Client: This site on a PilZ domain-containing protein from Clostridia mixes hydrophobic side chains with acidic and basic ones, mostly on strands. How does a nanobody cover the greasy parts while satisfying the charges?

The target is: MFFNSKKTKAKKENEARLKRINNFEVRYVTTRDPNQYGESIIGKGCVINILNNQFIIQSDSNVIFTHSIESLQCSELMSQNGIILSYTDDKTGEYVEVIAYYKYHRK

The starting nanobody is: QLQLVESGGGLVQAGGSLRLSCTASGSANGMGWFRQGPGKEREFVAYIRIIVDSTYYADSVKGRFTISRDNAKNTLYLQMNSLKSEDTAVYYCAARSFALGGTYVWGKGTRVTVSS

Co-folded model of the target and the binder:
């Protein structure tokens, strides 16, 4: 039984995916609630920086989003022009989601 | 800096009502209430996402408590109705922002005592 091996492999793949977008320029960042229509913009003209195990999205000196890379889930948009970043809040159980839209198409 | 100032705690009879307030001195994308009863761990009560205006409640308070926010005053409310002795606790206002990496800023708490 290899539960830990499977979780470790998926965790490493997720971290590798996040590391591949380090230093990417981001046109805008949004958030949404699955029970409501649409997205709300929370940042524009940003850059992704991975520093000290933190995944950071910032506009100049203004931090828009940060989260530990080890516990941050990601999934690329089907259009491949952005990435969904998510985690479950450990105090409320709330699904927290932001979407970063790349400034330039990456494929 | 995000800072939270709470008010509204007190002594109330079972079946009664009380409204808690929390004023924030900065931006948050979520605010809520937690409570800690005697000899218990701090537990979730109610939460509101500010940007998308979604509310969440612990099962033990659904239908009795209502969380709301006055955007103009940057103030969070908890309307507590049909209070029970098990609602006796220190109630904490808490706030989160996307820039805080999932951590919370906490108020110092306000005591609510529900008497028989």
């Amino acid at each position: 039984m290899f539960f830990n091996s499977k979780k470790t492999k998926a965790k490493k793949e997720n971290e590798a995916r996040l590391k591949r977008i380090n230093n990417f320029e981001v046109r805008y960042v949004t958030t949404r609630d699955p029970n409501q229509y649409g997205e709300s913009i929370i940042g524009k003209g940003c850059v992704i920086n991975i520093l000290n195990n933190q995944f950071i999205i910032q506009s100049d000196s203004n931090v828009i989003f940060t989260h530990s890379i080890e516990s941050l889930q990601c999934s690329e948009l089907m259009s491949q022009n952005g990435i969904i970043l998510s985690y479950t809040d450990d105090k409320t159980g709330e699904y927290v989601e932001v979407i970063a839209y790349y400034k330039y198409h990456r494929k | 800096q995000l800072q939270l100032v709470e008010s509204g705690g007190g002594l109330v009879q079972a079946g009664g009502s009380l409204r808690l307030s929390c004023t924030a001195s900065g931006s948050a994308n979520g605010m809520g209430w937690f409570r800690q009863g005697p000899g218990k761990e701090r537990e979730f009560v109610a939460y509101i996402r500010i940007i998308v205006d979604s509310t969440y409640y612990a099962d033990s308070v659904k239908g009795r408590f209502t969380i709301s926010r006055d955007n103009a005053k940057n103030t969070l409310y908890l309307q507590m109705n049909s209070l029970k002795s098990e609602d006796t606790a220190v109630y904490y206002c808490a706030a989160r922002s996307f820039a805080l990496g999932g951590t919370y800023v906490w108020g110092k708490g306000t005591r609510v005592t529900v008497s028989s």

Consultant: We can compare each candidate with the baseline, the best design so far. Every structure and outcome here is computed, with a prediction rather than an experiment deciding each verdict. Residues are numbered sequentially along each chain, without an antibody numbering scheme.

Client: The binder's Arg96 forms salt bridges with target Asp89 and Glu94. What happens with Arg96 to Lys?

Consultant: Predicted binding improves, and this becomes the baseline. Lysine keeps both bridges, while binder Val52 shifts its packing from target Arg32 to Gln36. The compact charged tip may fit better between the acids, though the contacts don't settle that.

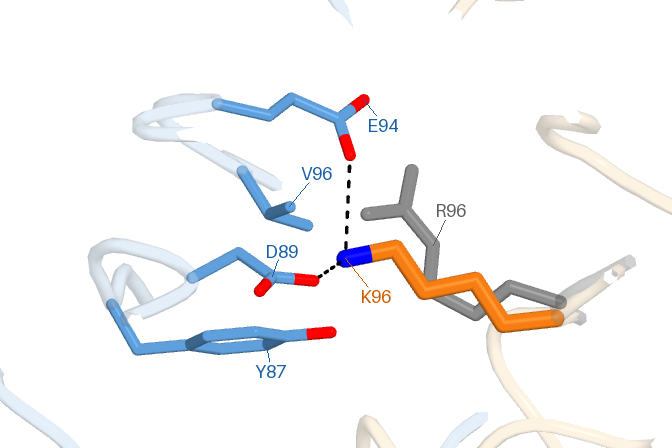
Arg96 to Lys, with the old side chain gray, the new one orange, and target Tyr87, Asp89, Glu94 and Val96 blue. Dashes in these pictures mark polar contacts in a single prediction; the discussion ignores those that don't recur across predictions.

Client: Binder Tyr104 hydrogen-bonds to target Asp89 and rests against it and Lys91. Up, down or flat after Tyr104 to Asp, together with Lys96 to Arg at the bridging position?

Consultant: Far down, by prediction. The model finds no convincing placement for the binder. Losing the ring and putting an acid beside target Asp89 plausibly hurts, but the two mutations aren't separated here.

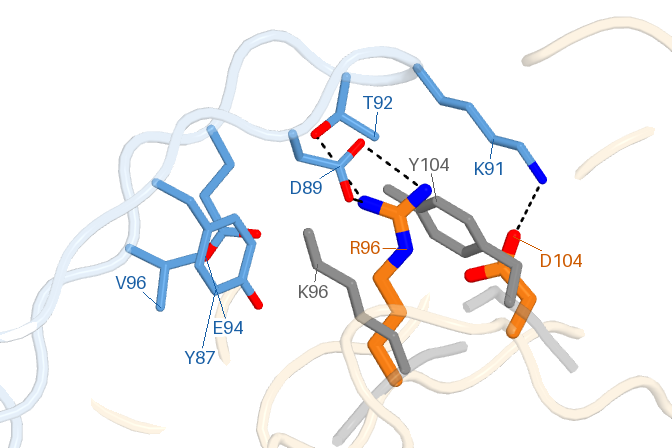
Lys96 to Arg and Tyr104 to Asp, near target Asp89, Lys91 and Glu94.

Client: Should Tyr104 to Lys, alone at that same contact, be avoided?

Consultant: Yes, predicted binding drops sharply, again without a reliable bound arrangement. A positive charge might suit target Asp89, but target Lys91 is also close, and a flexible chain probably replaces the ring poorly.

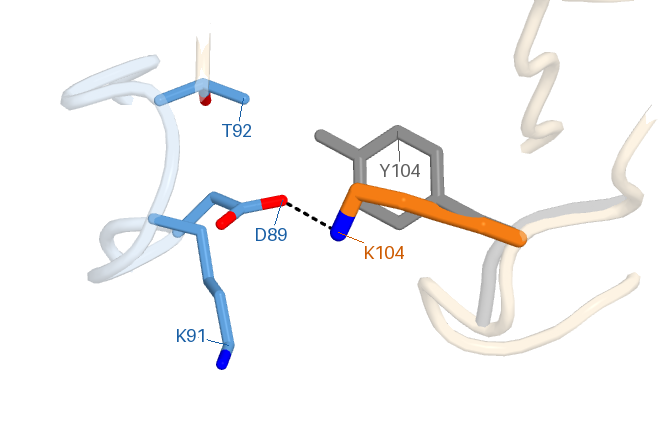
Tyr104 to Lys, near target Asp89, Lys91 and Thr92.

Client: Binder Arg49 lies against target Glu94, forms a salt bridge with it and bonds to the Tyr95 backbone. Binder Gly101 bonds through its backbone to target Thr66 and His67. Would Arg49 to Asn with Gly101 to Tyr hold more firmly?

Consultant: No, about as firmly in the model, so neither is kept. Asn49 hydrogen-bonds to target Glu94, and Tyr101 lies against target Thr66, His67 and Ser68. Binder Ser54 loses its bond to target Asp33. New packing may offset lost polar contacts.

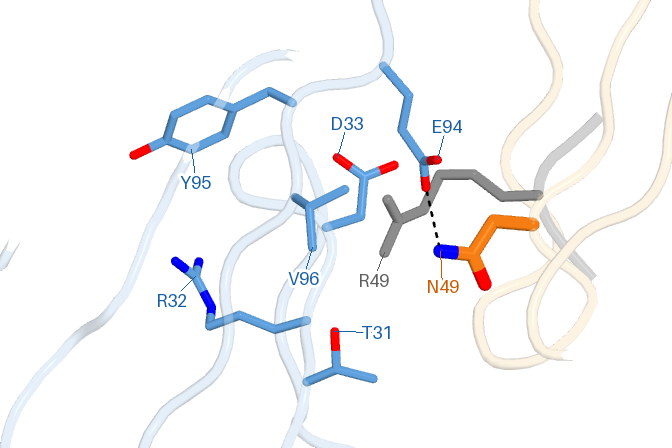
Arg49 to Asn, near target Asp33, Glu94 and Tyr95.

Client: Binder Phe98 nestles among target Thr31, Ile42, Phe65, Val96 and Val98, and pairs backbones with Thr66. What does Phe98 to Ile do?

Consultant: Binding is expected to deteriorate. Isoleucine keeps the backbone bond but reaches only Phe65 in that target patch. Being hydrophobic seems insufficient without the ring's reach and breadth.

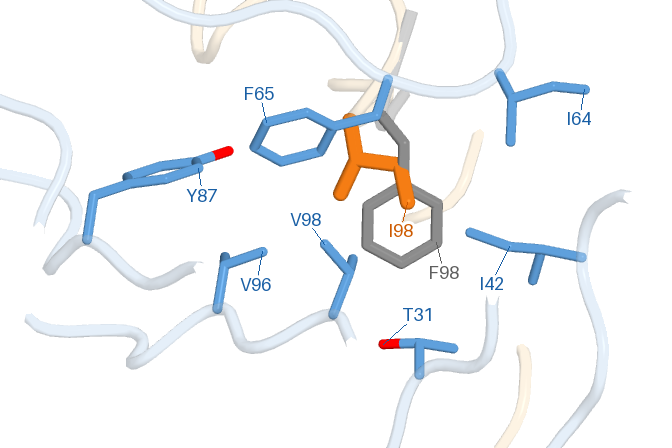
Phe98 to Ile, near target Thr31, Ile42, Phe65, Val96 and Val98.

Client: Take Arg49 to Thr with Tyr104 to Asp, changing the binder's contacts with target Glu94 and Tyr95, and with Asp89 and Lys91. Which way does binding go?

Consultant: Steeply down in the prediction, with no trustworthy complex to inspect. Both candidates carrying Asp104 fare badly, which suggests repulsion from target Asp89, although neither isolates it.

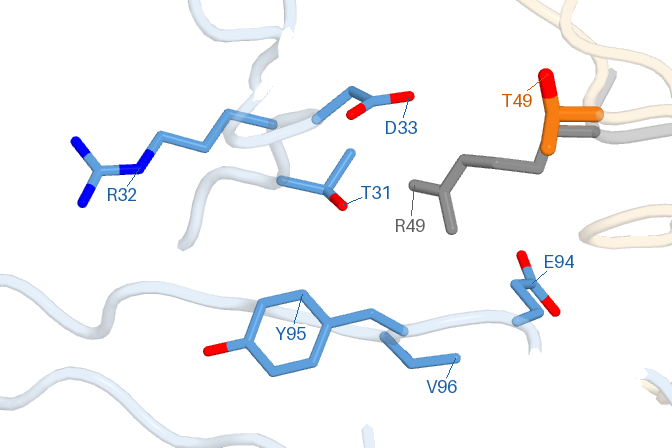
Arg49 to Thr, with the variant laid onto the earlier design's pose near target Asp33, Glu94 and Tyr95.

Client: Binder Tyr47 touches target Thr92 and Glu94, hydrogen-bonding to the latter. Is Tyr47 to Lys one to avoid?

Consultant: Yes, modelled binding drops. Lysine gains a salt bridge with target Glu94 but leaves Thr92. Despite some new contacts elsewhere, binder Arg49 loses its bond to target Tyr95, and binder Val52 loses packing. Another charge may add little when that glutamate already has two positive partners.

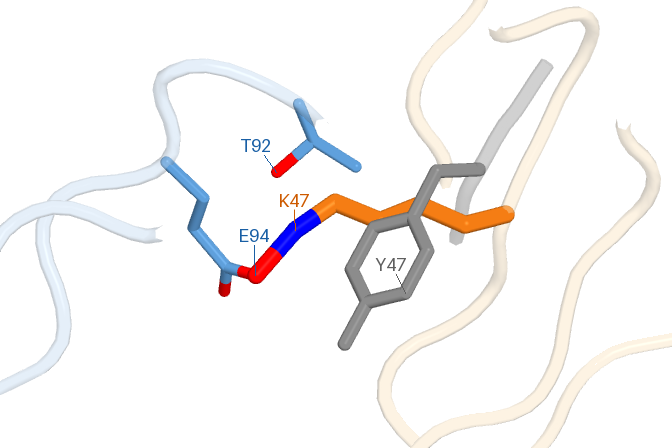
Tyr47 to Lys, near target Thr92 and Glu94.

Client: Binder Val52 sits against Asp33 and Gln36 in a target loop. Would Val52 to Phe give a firmer hold?

Consultant: Yes, a firmer one is predicted, and Phe52 joins Lys96 in the baseline. The ring keeps both contacts and adds target Thr31 and Arg32. Even polar residues offer carbon surfaces, and the larger side chain probably covers more of them.

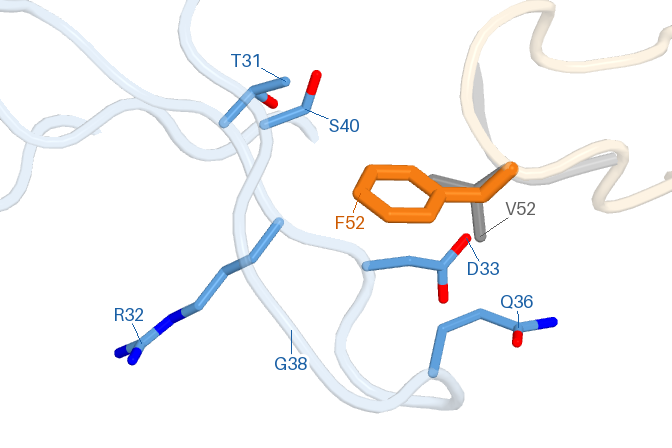
Val52 to Phe, near target Thr31, Arg32, Asp33 and Gln36.

Client: What happens with Phe98 to Pro, where the binder's ring covers the hydrophobic patch around target Phe65?

Consultant: Computed binding weakens. Proline touches only target Val63, which binder Ala99 no longer contacts. The backbone bond to target Thr66 also goes. Proline has neither an aromatic face nor an amide hydrogen, and both absences could matter.

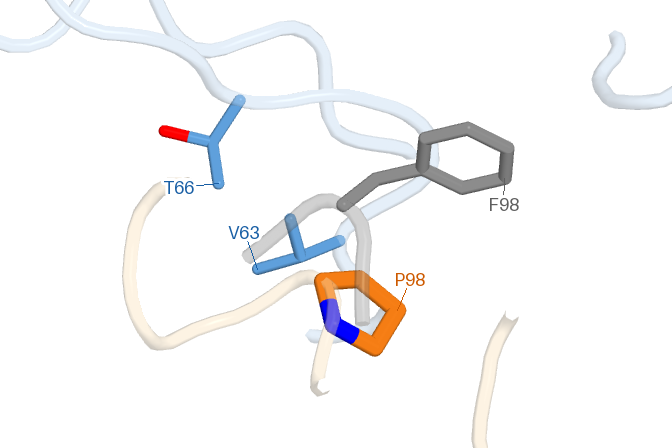
Phe98 to Pro, with the old binder laid onto the new pose near target Val63 and Thr66.

Client: Binder Lys96 still bridges target Asp89 and Glu94. Up, down or flat for Lys96 to Arg by itself?

Consultant: Down, the model says. Arginine makes both bridges and some contacts appear elsewhere, but binder Tyr47 loses its hydrogen bond to target Glu94. Lysine is now preferred in two backgrounds, probably for its shape, since the charge is the same.

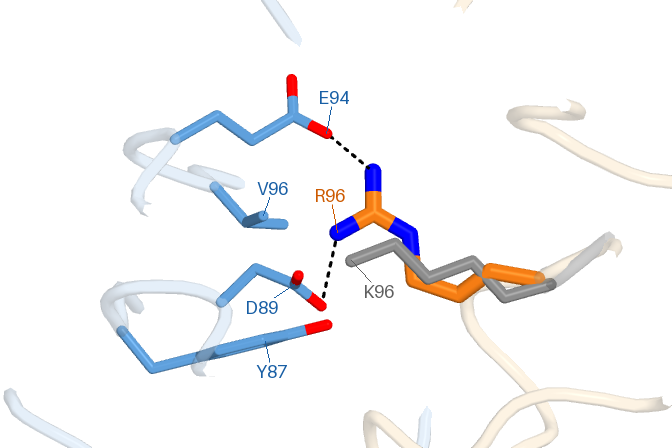
Lys96 to Arg, near target Tyr87, Asp89, Glu94 and Val96.

Client: Binder Gly102 only grazes target Tyr87. Should Gly102 to Ser be avoided?

Consultant: Not necessarily; it's predicted to be neutral, and the baseline stays. Serine brushes target His67, and the backbone of binder Ala99 gains a bond to target Thr66. There seems to be room for a small side chain, with little reward for this one.

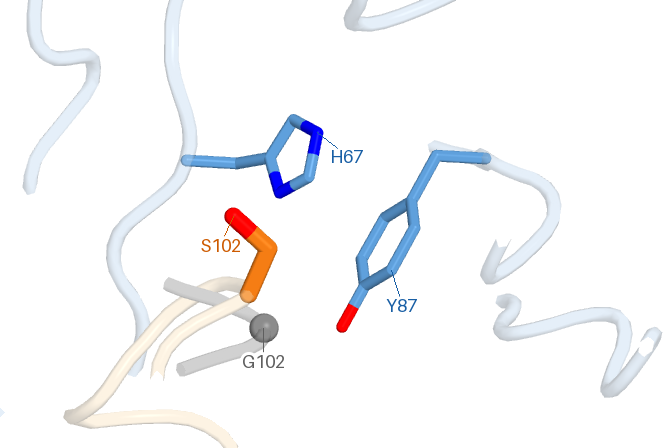
Gly102 to Ser, near target His67 and Tyr87.

Client: With Lys96 to Gln, between target Asp89 and Glu94, would the binder grip more firmly?

Consultant: No, less firmly by prediction. A hydrogen bond to target Asp89 replaces the salt bridges, and binder Tyr47 loses its hold on target Glu94. This acidic pair appears to want a full positive charge.

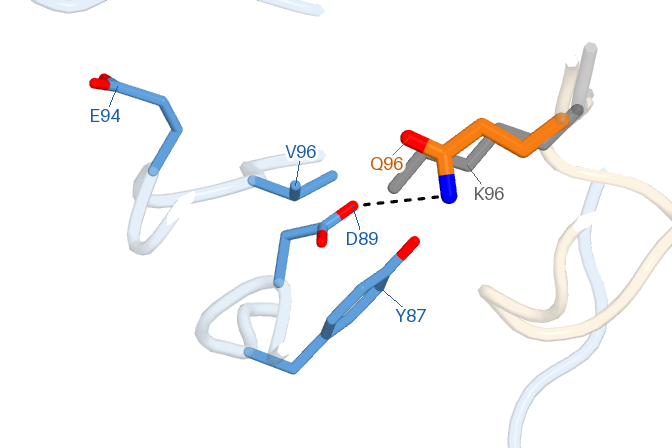
Lys96 to Gln, near target Asp89 and Glu94.

Client: What follows from Tyr104 to Arg, where the binder's tyrosine bonds to target Asp89 and leans on Lys91?

Consultant: Predicted binding deteriorates. Arginine forms a salt bridge with that aspartate and still touches the lysine, so the contacts alone don't explain the loss. A neutral ring may suit these oppositely charged neighbours better than a flexible cation.

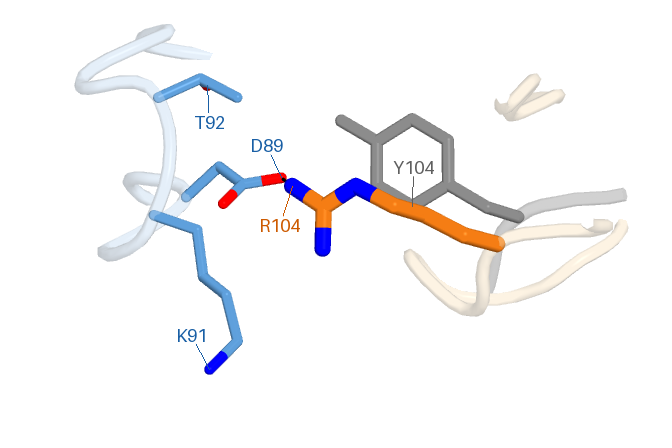
Tyr104 to Arg, near target Asp89, Lys91 and Thr92.

Client: And Tyr104 to Asn, beside the same target pair: up, down or flat?

Consultant: Down in the model. Asparagine makes no lasting contact with the target, although binder Ser54 and Gly101 gain hydrogen bonds. It is probably too short to put its polar group where the tyrosine's hydroxyl sits.

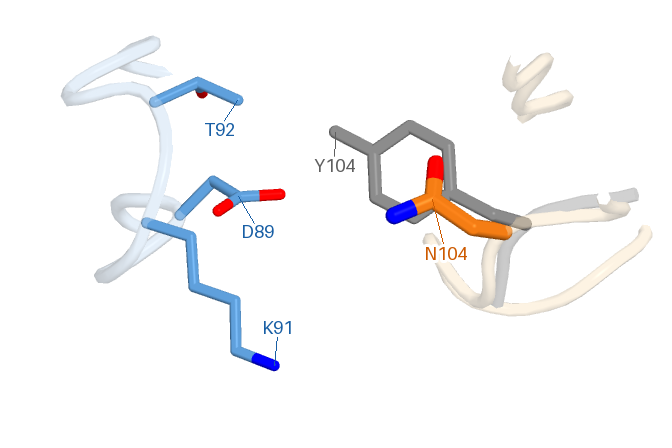
Tyr104 to Asn, near target Asp89, Lys91 and Thr92.

Client: Back at the target's hydrophobic patch and Thr66, should the binder avoid Phe98 to Ser?

Consultant: Yes, predicted binding falls a long way. Serine finds no stable partner, while binder Leu100 picks up target Thr31 and a backbone bond with Ile64. The loop appears to settle differently without making up for the missing ring.

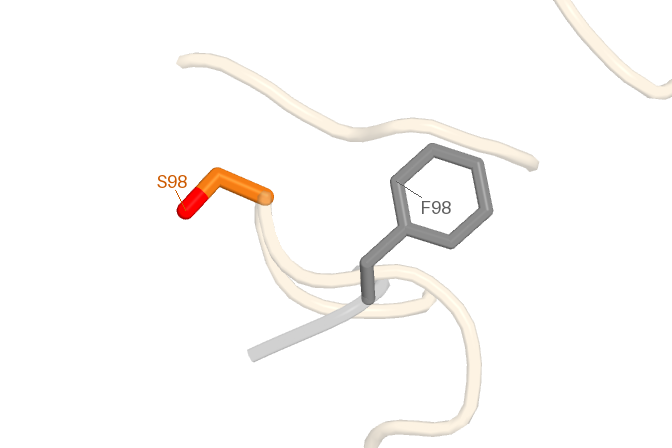
Phe98 to Ser, with the old binder laid onto the new pose and no target residue close enough to draw.

Client: Binder Ile51 only skims target Thr31, Ser40 and Ile42, as binder Gly102 does target Tyr87. Would Ile51 to Arg with Gly102 to Pro hold more firmly?

Consultant: Yes, more firmly in the prediction, and both enter the baseline. Arg51 hydrogen-bonds to target Ser40, Pro102 rests on target His67, and binder Ala99 pairs backbones with target Ile64. Arginine's reach and proline's stiffening of the loop could each help, but neither can take the credit alone.

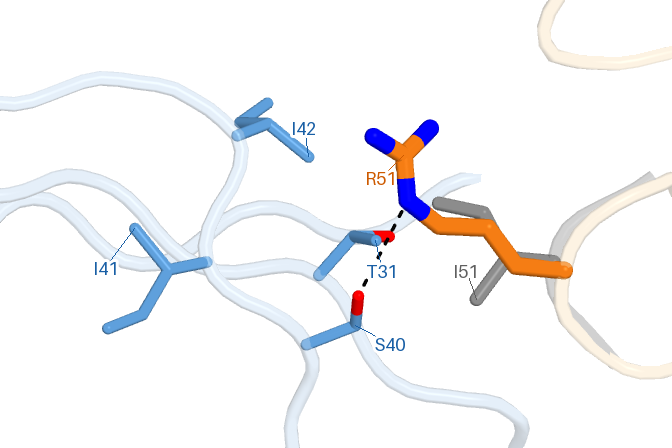
Ile51 to Arg, near target Thr31, Ser40, Ile41 and Ile42.

Client: Binder Tyr104 still meets target Asp89 and Lys91. What happens with Tyr104 to Leu?

Consultant: Binding is expected to weaken, so tyrosine stays. Leucine touches target Lys91 but loses Asp89, and binder Phe44 also slips off that lysine. A plain hydrocarbon seems to do only part of tyrosine's job.

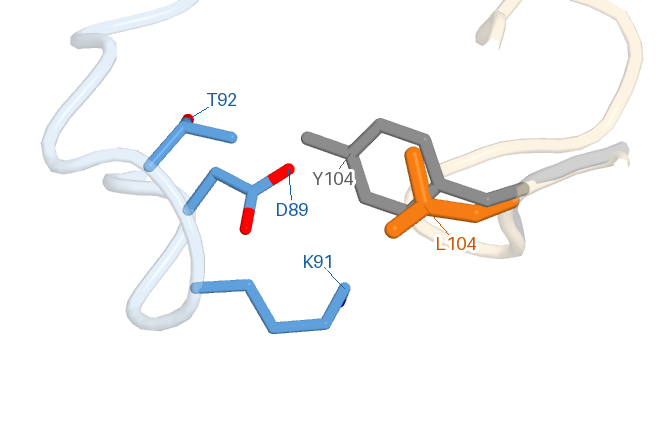
Tyr104 to Leu, near target Asp89, Lys91 and Thr92.

Client: Which design is best overall?

Consultant: The one carrying Ile51 to Arg, Val52 to Phe, Arg96 to Lys and Gly102 to Pro. Its predicted binding is far better than the starting design's, and its interface is modelled with moderate confidence.

Its sequence is: QLQLVESGGGLVQAGGSLRLSCTASGSANGMGWFRQGPGKEREFVAYIRIRFDSTYYADSVKGRFTISRDNAKNTLYLQMNSLKSEDTAVYYCAAKSFALGPTYVWGKGTRVTVSS

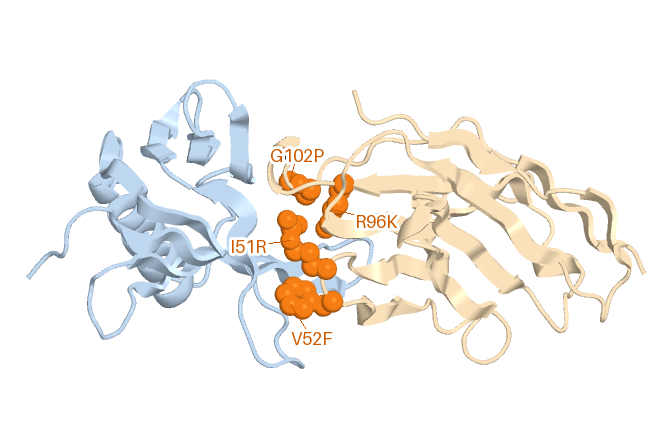
The whole final complex, with the target pale blue, the binder pale orange and the side chains that differ from the start as orange spheres.

Client: So what does this target want from a binder?

Consultant: The predictions favor three anchors on the binder. Phe98 spreads a broad ring over the hydrophobic patch around target Phe65 while pairing backbones with Thr66. Lys96 places a compact positive charge between target Asp89 and Glu94. Tyr104 supplies both a ring against target Lys91 and a hydrogen bond to Asp89.

Around those, they favor binder Tyr47 beside target Thr92 and Glu94, and binder Phe52 against the target loop around Asp33. Binder Arg51 and Pro102 are favored as a pair. Binder Arg49 is well connected, though asparagine is tolerated there when Tyr101 comes with it.

They disfavor smaller, nonaromatic residues at binder position 98, glutamine or arginine at 96, lysine at 47, and every replacement tried at 104. In particular, trading a well-seated tyrosine for a new salt bridge lowers predicted binding at both 47 and 104.